Mutating a nanobody against a LytTr DNA-binding domain protein

The target is a LytTr DNA-binding domain protein from Prevotellaceae, possibly just one domain of it.

Target sequence: MENKLCFSVYGELYVVDLDRMLYFEADDHYTHVYYSSGTHFMIPFGLAKVEAALSNKGRAGDAFLRLGRKYIVNIRRVFHVNAVKQVAVLADDHGTNYTLRLPKPVLRMLMEDISGKPQITTTQS

Starting nanobody, numbered sequentially rather than by an antibody scheme: QVQLVESGGALVQPGGSLRLSCAASGFTFSSSSMRWYRQAPGKEREWVAGISYFDSVKSYEDSVKGRFTISRDDARNTVYLQMNSLKPEDTAVYYCAKRYYSGNYEVYFYWGQGTQVTVSS

The two are predicted to dock like this:
């Protein structure tokens, strides 16, 4: 399944639909999965394992960016980043905002990766 | 400007080893996740391995797992791919890549020129 992450443990299968993703949030050895519909559930795998699985998904995983220790976000859902106030804001399908608090260095990295402008003046071909 | 320069590709016999390097410049390397891709003749470019900037989390395509090792040296702005137990199906041009996003949230890559790896008896 190209647009799904699948995790197997102890006869269970956890399926995460990447097309529905808003963001992932770390909770010790678990990960909270937030869908753009507002649906929320947990999977018994840490954020590092989720990040590794996303890297193996090619284009489907490319829209997902690790933000520090706590988050992996769907970049297409980020609409506001403020490094001074230390927040990144995502929106779901219903216009509900989710404010993620992050350290300034993480947010500066996010701004660099989204814009390319702070360090990049070259046109991409 | 972003530049990625791959090196280390060669002709080797099956079972041999190679170490590829990718020298990077024009961006903050220590906060960038890096990837290796390869393209065999007549095939689409495919992902091989990735390494995150955070905790250097490594990931691999199934066919290279256990044989290839990705690593990074942030002081030298360089990402490496150690390739052991090489097989003829590993023959390809190998590219390192840096991901970025446009203002429309389109995903784009900066690519190097590639380095040719040929595994043949």
């Amino acid at each position: 399944m190209e647009n799904k992450l699948c995790f197997s443990v102890y006869g269970e299968l956890y399926v995460v639909d990447l097309d529905r993703m808003l963001y992932f949030e770390a909770d010790d050895h678990y990960t909270h999965v937030y869908y753009s519909s507002g649906t929320h559930f947990m999977i018994p795998f840490g954020l590092a394992k989720v990040e590794a699985a996303l890297s193996n998904k090619g284009r489907a995983g490319d829209a997902f960016l690790r933000l520090g220790r706590k988050y992996i976000v769907n970049i297409r859902r980020v609409f506001h980043v403020n490094a001074v106030k230390q927040v990144a804001v995502l929106a779901d399908d219903h216009g509900t905002n989710y404010t993620l608090r992050l350290p300034k260095p993480v947010l500066r990295m996010l701004m660099e990766d989204i814009s390319g402008k702070p360090q990049i003046t070259t046109t991409q071909s | 400007q972003v530049q990625l320069v791959e090196s280390g590709g060669a002709l080797v016999q099956p079972g041999g080893s190679l170490r590829l390097s990718c020298a990077a410049s024009g961006f903050t390397f220590s906060s960038s996740s890096m990837r290796w891709y390869r393209q065999a003749p007549g095939k689409e470019r495919e992902w091989v391995a990735g390494i995150s900037y955070f905790d250097s989390v490594k990931s691999y395509e199934d066919s290279v797992k256990g044989r290839f090792t990705i690593s990074r040296d942030d002081a030298r702005n360089t990402v490496y791919l150690q390739m052991n137990s090489l097989k003829p199906e590993d023959t390809a041009v190998y590219y390192c890549a840096k991901r970025y996003y446009s203002g429309n949230y389109e995903v784009y890559f900066y690519w190097g020129q590639g380095t040719q790896v040929t595994v043949s008896s």

All structures and outcomes here are computed rather than measured, so real binding may differ.

The first trial, Tyr101Phe in the binder's CDR3, is predicted to bind better than the starting design. The tyrosine hydrogen-bonds to the backbone of target Asp62 and rests against Ile75 and Asp113. Phenylalanine gives up that bond, keeps a main-chain hydrogen bond with target Asp113, and adds contacts with Ala63, Leu65 and Ile114, although binder Arg99 stops leaning on Asp62. This largely nonpolar pocket seems to suit a ring without a hydroxyl. The mutation is carried into the working design.

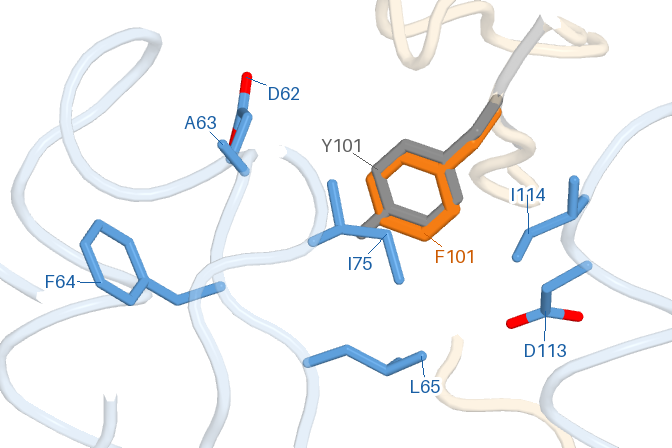
Tyr101Phe, old side chain gray and new orange, with target residues including Asp62, Leu65, Ile75 and Ile114 in blue. Here and below, any dashes link polar atoms that lie close in one sampled model; the discussion ignores those that don't recur across predictions.

Against the target, Thr28His in CDR1 makes for a far worse predicted binder than the working design. Threonine hydrogen-bonds to target Glu112, whereas histidine only grazes it. The bulkier ring probably cannot place a donor where the short hydroxyl does, and Thr28 stays.

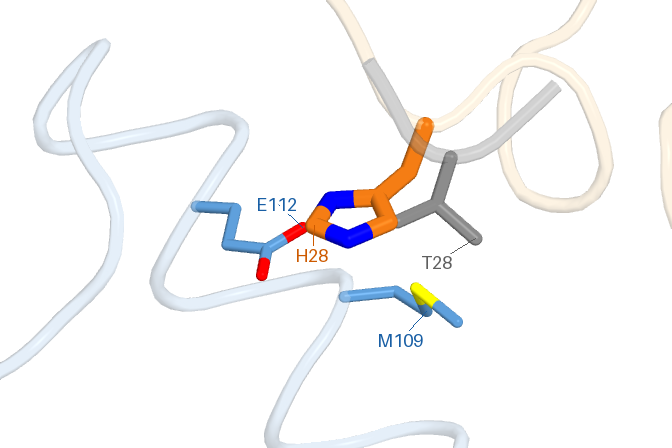
Thr28His beside target Met109 and Glu112.

Should Phe101Glu and Tyr110Thr be adopted in CDR3, the target is expected to be held far more weakly. The variant has no reliable placement, so its contacts cannot be read. Binder Tyr110 has no stable contact to lose, while Phe101 fills the nonpolar pocket. Burying a carboxylate there, near target Asp113, is the likelier problem, though the trial does not separate the mutations.

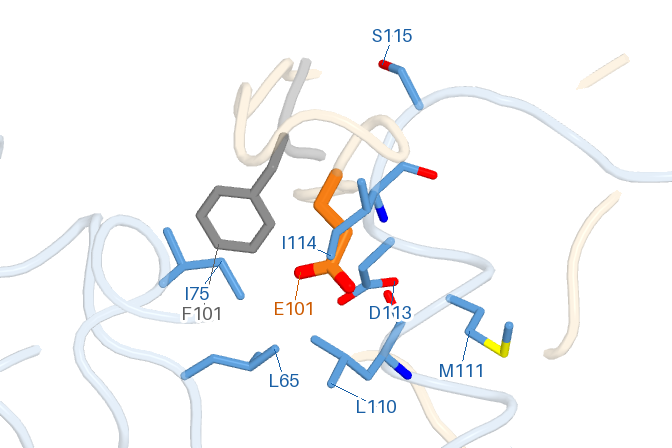
Phe101Glu laid onto the earlier pose, with target Leu65, Ile75, Asp113 and Ile114.

Versus the working design, Phe54Asn in CDR2 is predicted to bind far worse. The ring lies against target Arg66, Gly68 and Arg69, where the small, polar asparagine finds no lasting contact. Binder Tyr53 gains a contact with target Val106 but loses its hydrogen bonds to the Arg66 and Gly68 backbone, and binder Ser31 leaves target Met109. The ring may therefore help position its neighbors as well as cover surface.

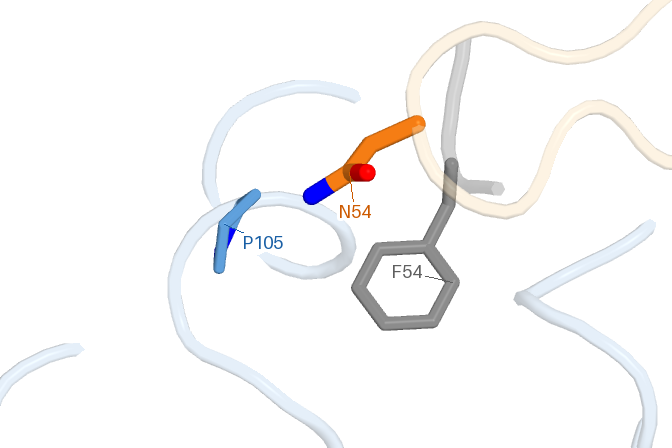
Phe54Asn near target Pro105, with the old binder laid onto the new pose.

Phe27His in CDR1 and Ser59Thr in CDR2 together make for a worse predicted binder. Position 27 loses a faint contact with target Glu112, and position 59 moves from target Ala52 to Glu51. The whole pose shifts: binder Ser31 trades target Met109 for a hydrogen bond to Glu112, and binder Phe54 leaves target Gly68 and Arg69 for Pro105. That rearrangement may be the cost, but neither mutation can be singled out.

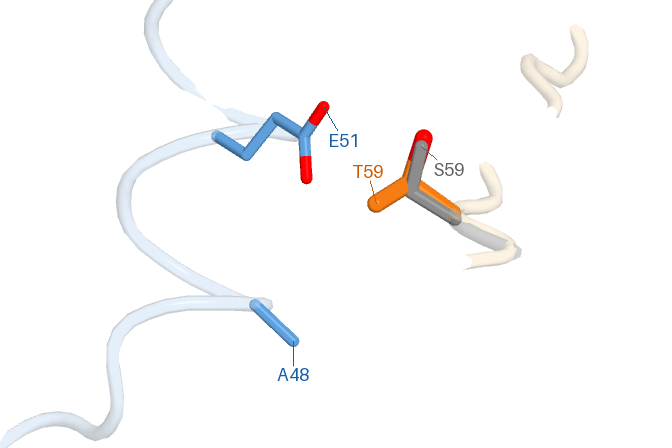
Ser59Thr near target Ala48 and Glu51, with the old binder laid onto the new pose.

With Arg99Gln and Phe109Leu in CDR3, the modelled hold on the target is far weaker. Arginine hydrogen-bonds to the backbone of target Asp62 and Phe64, while binder Phe109 only brushes Asp62. The variant's pose is uncertain. Glutamine may be too short to reach those backbone groups, though the leucine could also contribute.

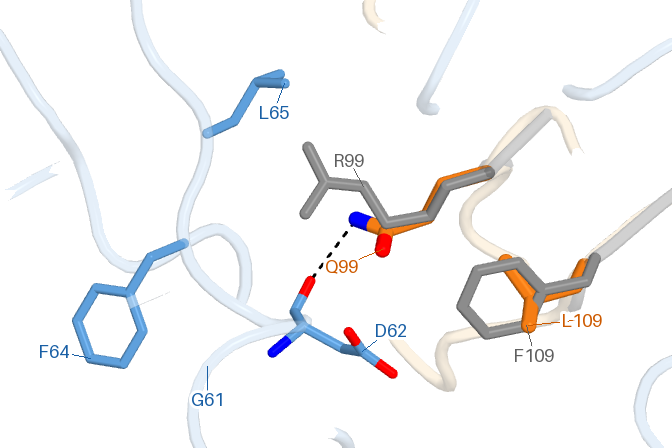
Arg99Gln and Phe109Leu with target Gly61, Asp62, Phe64 and Leu65.

The next trial pairs Ser52Pro in CDR2 with Glu106Lys in CDR3, and is predicted to bind far worse than the working design. The original residues merely skim target Glu51 and Arg76, respectively, and the variant cannot be placed with confidence. Such light contacts explain little. Proline might distort its loop, or lysine might be repelled by target Arg76.

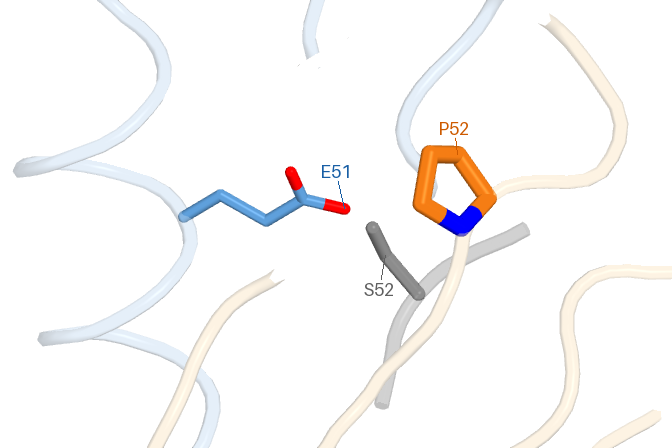
Ser52Pro beside target Glu51.

Arg99His, alone in CDR3, makes for a far worse predicted binder. No dependable pose emerges, and here a single mutation is responsible. Histidine is shorter than arginine and mostly uncharged, so it probably cannot reproduce the hydrogen bonds to the backbone of target Asp62 and Phe64. The same reasoning fits the earlier glutamine.

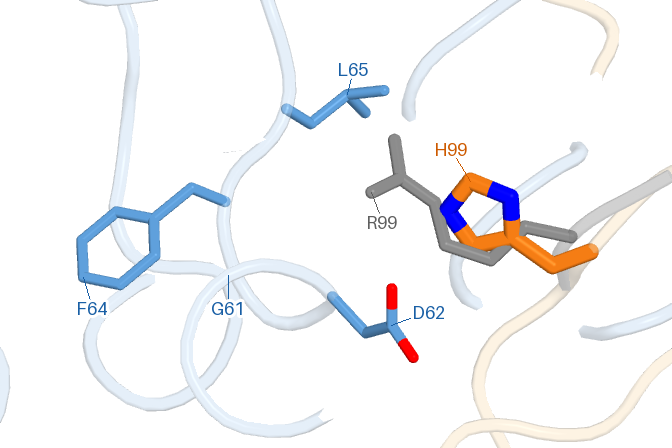
Arg99His with target Gly61, Asp62, Phe64 and Leu65.

Should Ser52Pro be adopted by itself, the target is again expected to be held far more weakly. The pose is uncertain even with binder Glu106 intact, so proline is sufficient for the loss. Since serine hardly meets target Glu51, the cause may be structural: proline restricts the backbone and removes its amide hydrogen just ahead of binder Tyr53 and Phe54.

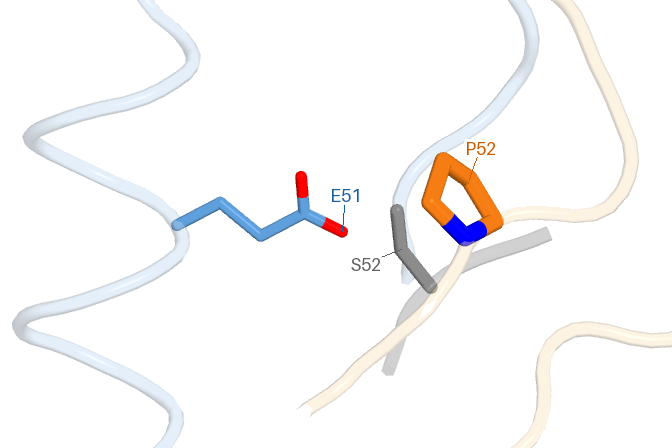
Ser52Pro as a single mutation, with target Glu51.

Versus the working design, Tyr105Leu with Tyr108Lys in CDR3 is predicted to bind better. Leucine keeps the tyrosine's contacts with target Ile75, Arg76 and Ile114 but drops its hydrogen bond to the Val78 backbone, suggesting that nonpolar fit matters most here. Position 108 has no persistent contact before or after. The contacts do not reveal which mutation brings the gain, and both join the working design.

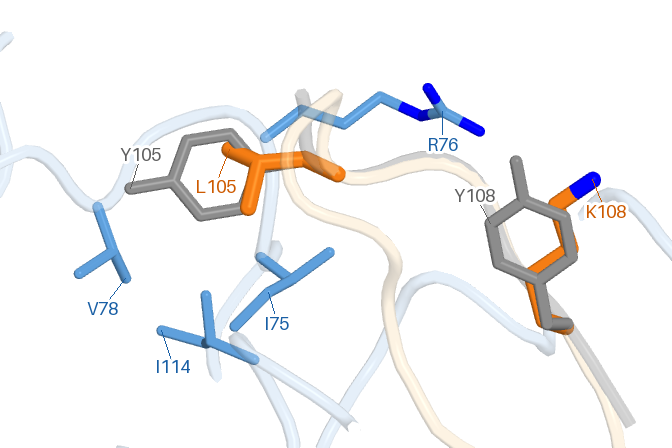
Tyr105Leu and Tyr108Lys with target Ile75, Arg76, Val78 and Ile114.

Ser33Ala in CDR1 and Ser102Met in CDR3 make for a far worse predicted binder than this updated design. Alanine loses a marginal contact with target Glu51, and methionine grazes target Ile114 just as serine does. These changes do not account for so large a drop, though either hydroxyl might help shape the binder's loops.

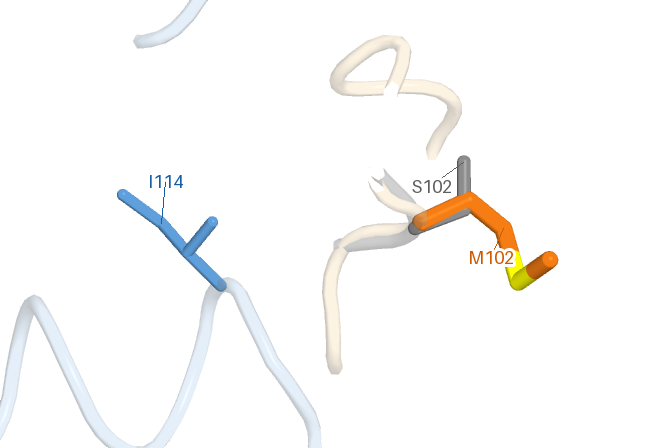
Ser102Met beside target Ile114.

If CDR3 takes Arg99Ser and Glu106Phe, the computed grip on the target is far weaker. Binder Glu106 has no regular partner on the target at this stage, and the variant lacks a trustworthy pose. Serine is much too short to replace arginine at the backbone of target Asp62 and Phe64, which fits the other mutations at position 99, although the phenylalanine's share is unknown.

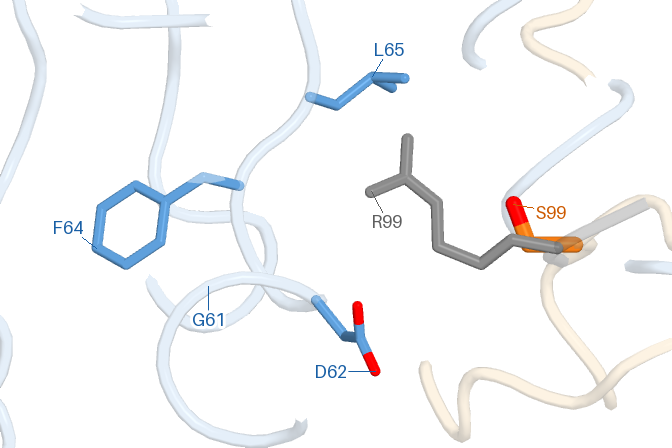
Arg99Ser laid onto the earlier pose, with target Gly61, Asp62, Phe64 and Leu65.

Compared with the working design, Ser52Lys in CDR2 plus Glu106Gln in CDR3 is predicted to bind far worse. Serine lightly touches target Glu51 and the glutamate has no firm contact, while the variant's contacts cannot be established. Lysine might look like a partner for target Glu51, but position 52 may have room only for a small residue that leaves the loop undisturbed. The glutamine's effect is not isolated.

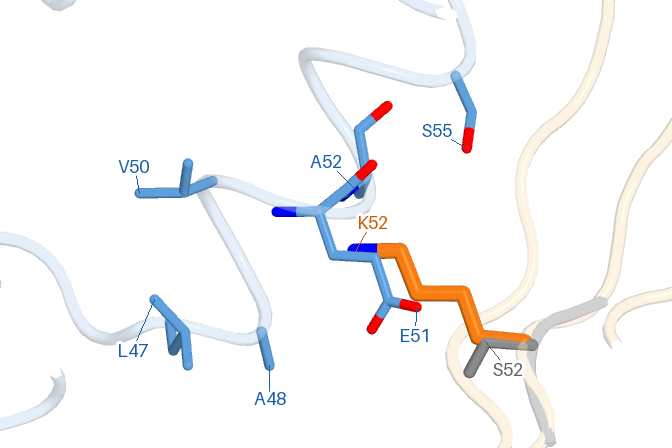
Ser52Lys laid onto the earlier pose, with target Ala48, Glu51, Ala52 and Ser55.

Against the target, Ser32Tyr in CDR1 makes for a worse predicted binder. Serine has no stable contact, whereas tyrosine lies against target Met109, Glu112 and Asp113 and hydrogen-bonds to Glu112 and the Met109 backbone. The added contacts do not explain the result. Fitting the ring may strain the loop or strip water from the acidic side chains at too high a cost.

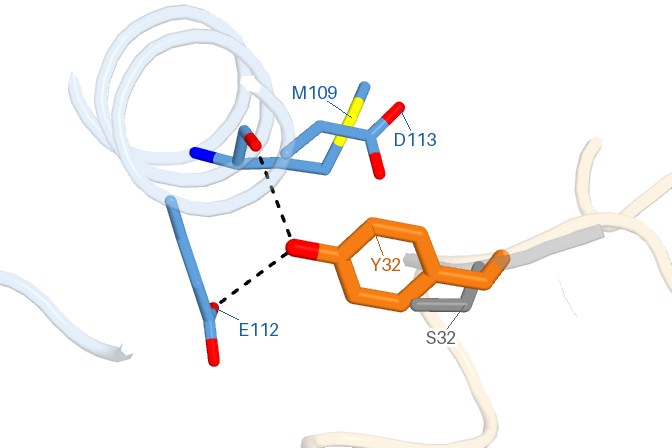
Ser32Tyr with target Met109, Glu112 and Asp113.

Should Val57Trp and Ser59Phe be adopted in CDR2, the target is expected to be held far more weakly. Valine touches target Ala48 and Ala52, but tryptophan keeps only Ala48. Phenylalanine presses on target Glu51 and Ala52, where serine skims Ala52 and Ser55. Elsewhere, binder Val107 gains target Ala63, and binder Tyr53 stops resting against target Arg66. Together the large rings may crowd this target helix.

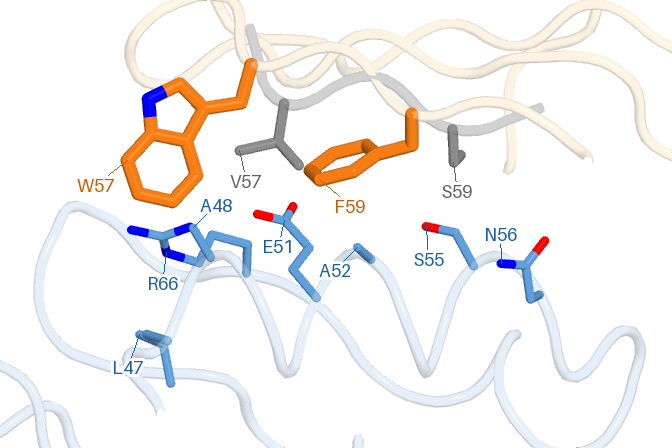
Val57Trp and Ser59Phe with target Ala48, Glu51, Ala52, Ser55 and Arg66.

Ser31Leu in CDR1 with Val107Pro in CDR3 is predicted to bind better than the working design. Leucine keeps the contact with target Met109 and extends to Pro105, a nonpolar patch that plausibly suits it. Proline sits against target Asp62 as valine does, and may stiffen CDR3. Binder Arg99 and Phe109 also settle against Asp62, while binder Tyr100 loses target Gly116. Neither mutation can be credited alone, and both are carried forward.

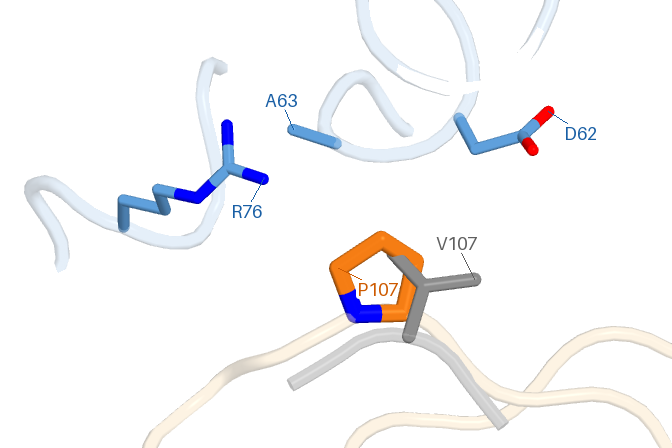
Val107Pro with target Asp62, Ala63 and Arg76.

Phe54Arg and Ser59Leu in CDR2 make for a worse predicted binder than the new working design. Leucine keeps the serine's contact with target Ala52. Arginine, however, gives up the ring's packing along target Arg66, Gly68 and Arg69 and puts a positive charge near Arg69. Binder Tyr53 loses its bond to the target Arg66 backbone, and binder Trp47 leaves target Ser55 and Asn56. Lost packing and repulsion probably outweigh some new contacts elsewhere, though the leucine may share the blame.

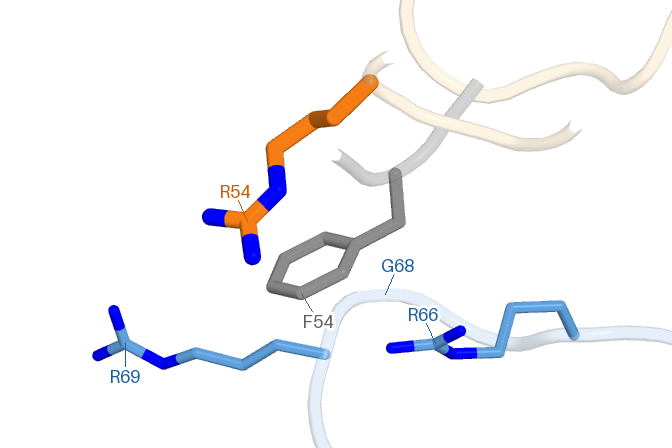
Phe54Arg with target Arg66, Gly68 and Arg69.

With Tyr100Asp and Pro107Ser in CDR3, the target is predicted to be held far more weakly. Tyrosine only brushes target Asp113, proline rests on target Asp62, and the variant has no reliable pose. The new aspartate could repel Asp113, and serine could loosen the loop, but the trial cannot distinguish these. Neither mutation is kept.

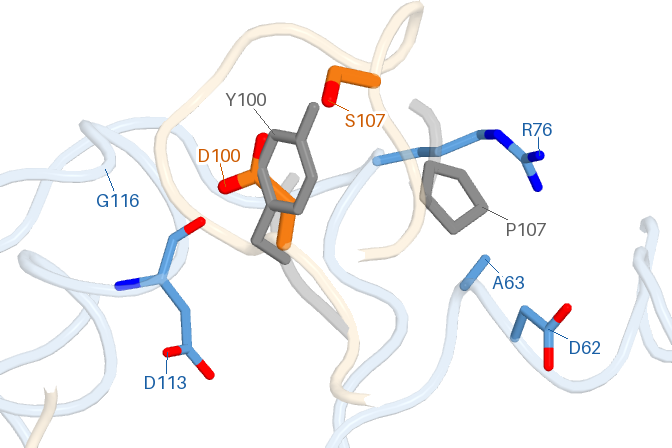
Tyr100Asp and Pro107Ser laid onto the earlier pose, with target Asp62, Arg76, Asp113 and Gly116.

The best design overall carries Ser31Leu, Tyr101Phe, Tyr105Leu, Val107Pro and Tyr108Lys. It is predicted to bind far better than the start, and its interface is modelled with confidence.

Final sequence: QVQLVESGGALVQPGGSLRLSCAASGFTFSLSSMRWYRQAPGKEREWVAGISYFDSVKSYEDSVKGRFTISRDDARNTVYLQMNSLKPEDTAVYYCAKRYFSGNLEPKFYWGQGTQVTVSS

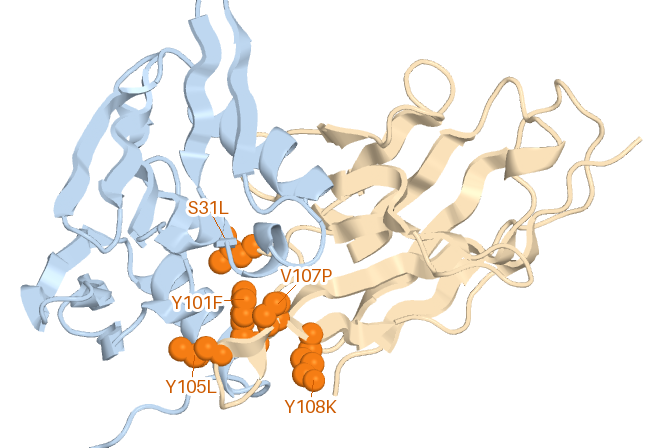
The final complex, target pale blue and binder pale orange, with side chains that differ from the start as orange spheres.

The predictions favor a binder that meets this target's nonpolar patches with nonpolar side chains. Binder Phe101 sits among target Ala63, Ile75 and Ile114, and is the only gain traced to a single mutation. Leu105 beside target Ile75, Leu31 on target Pro105 and Met109, and Pro107 against target Asp62 are each favored as part of a pair. In CDR2, the favored designs keep aromatic Tyr53 and Phe54 along target Arg66 to Arg69.

They also keep their polar anchors. Binder position 99 appears to need arginine for the backbone of target Asp62 and Phe64, and position 28 prefers threonine to histidine for target Glu112. In the final model, binder Arg35, Lys98 and Glu106 form salt bridges with target Asp62, Asp113 and Arg76, respectively, and framework Trp47 covers target Ser55 and Asn56, though no trial isolates their value.

The predictions argue against shortening binder Arg99, removing the ring at 54, or placing proline at 52 or tyrosine at 32. Less directly, paired mutations warn against acidic residues at 100 and 101, positive charge at 52 and 54, and large rings at 57 and 59. Extra contacts alone do not guarantee better predicted binding, and a small residue that scarcely meets the target can still be hard to replace.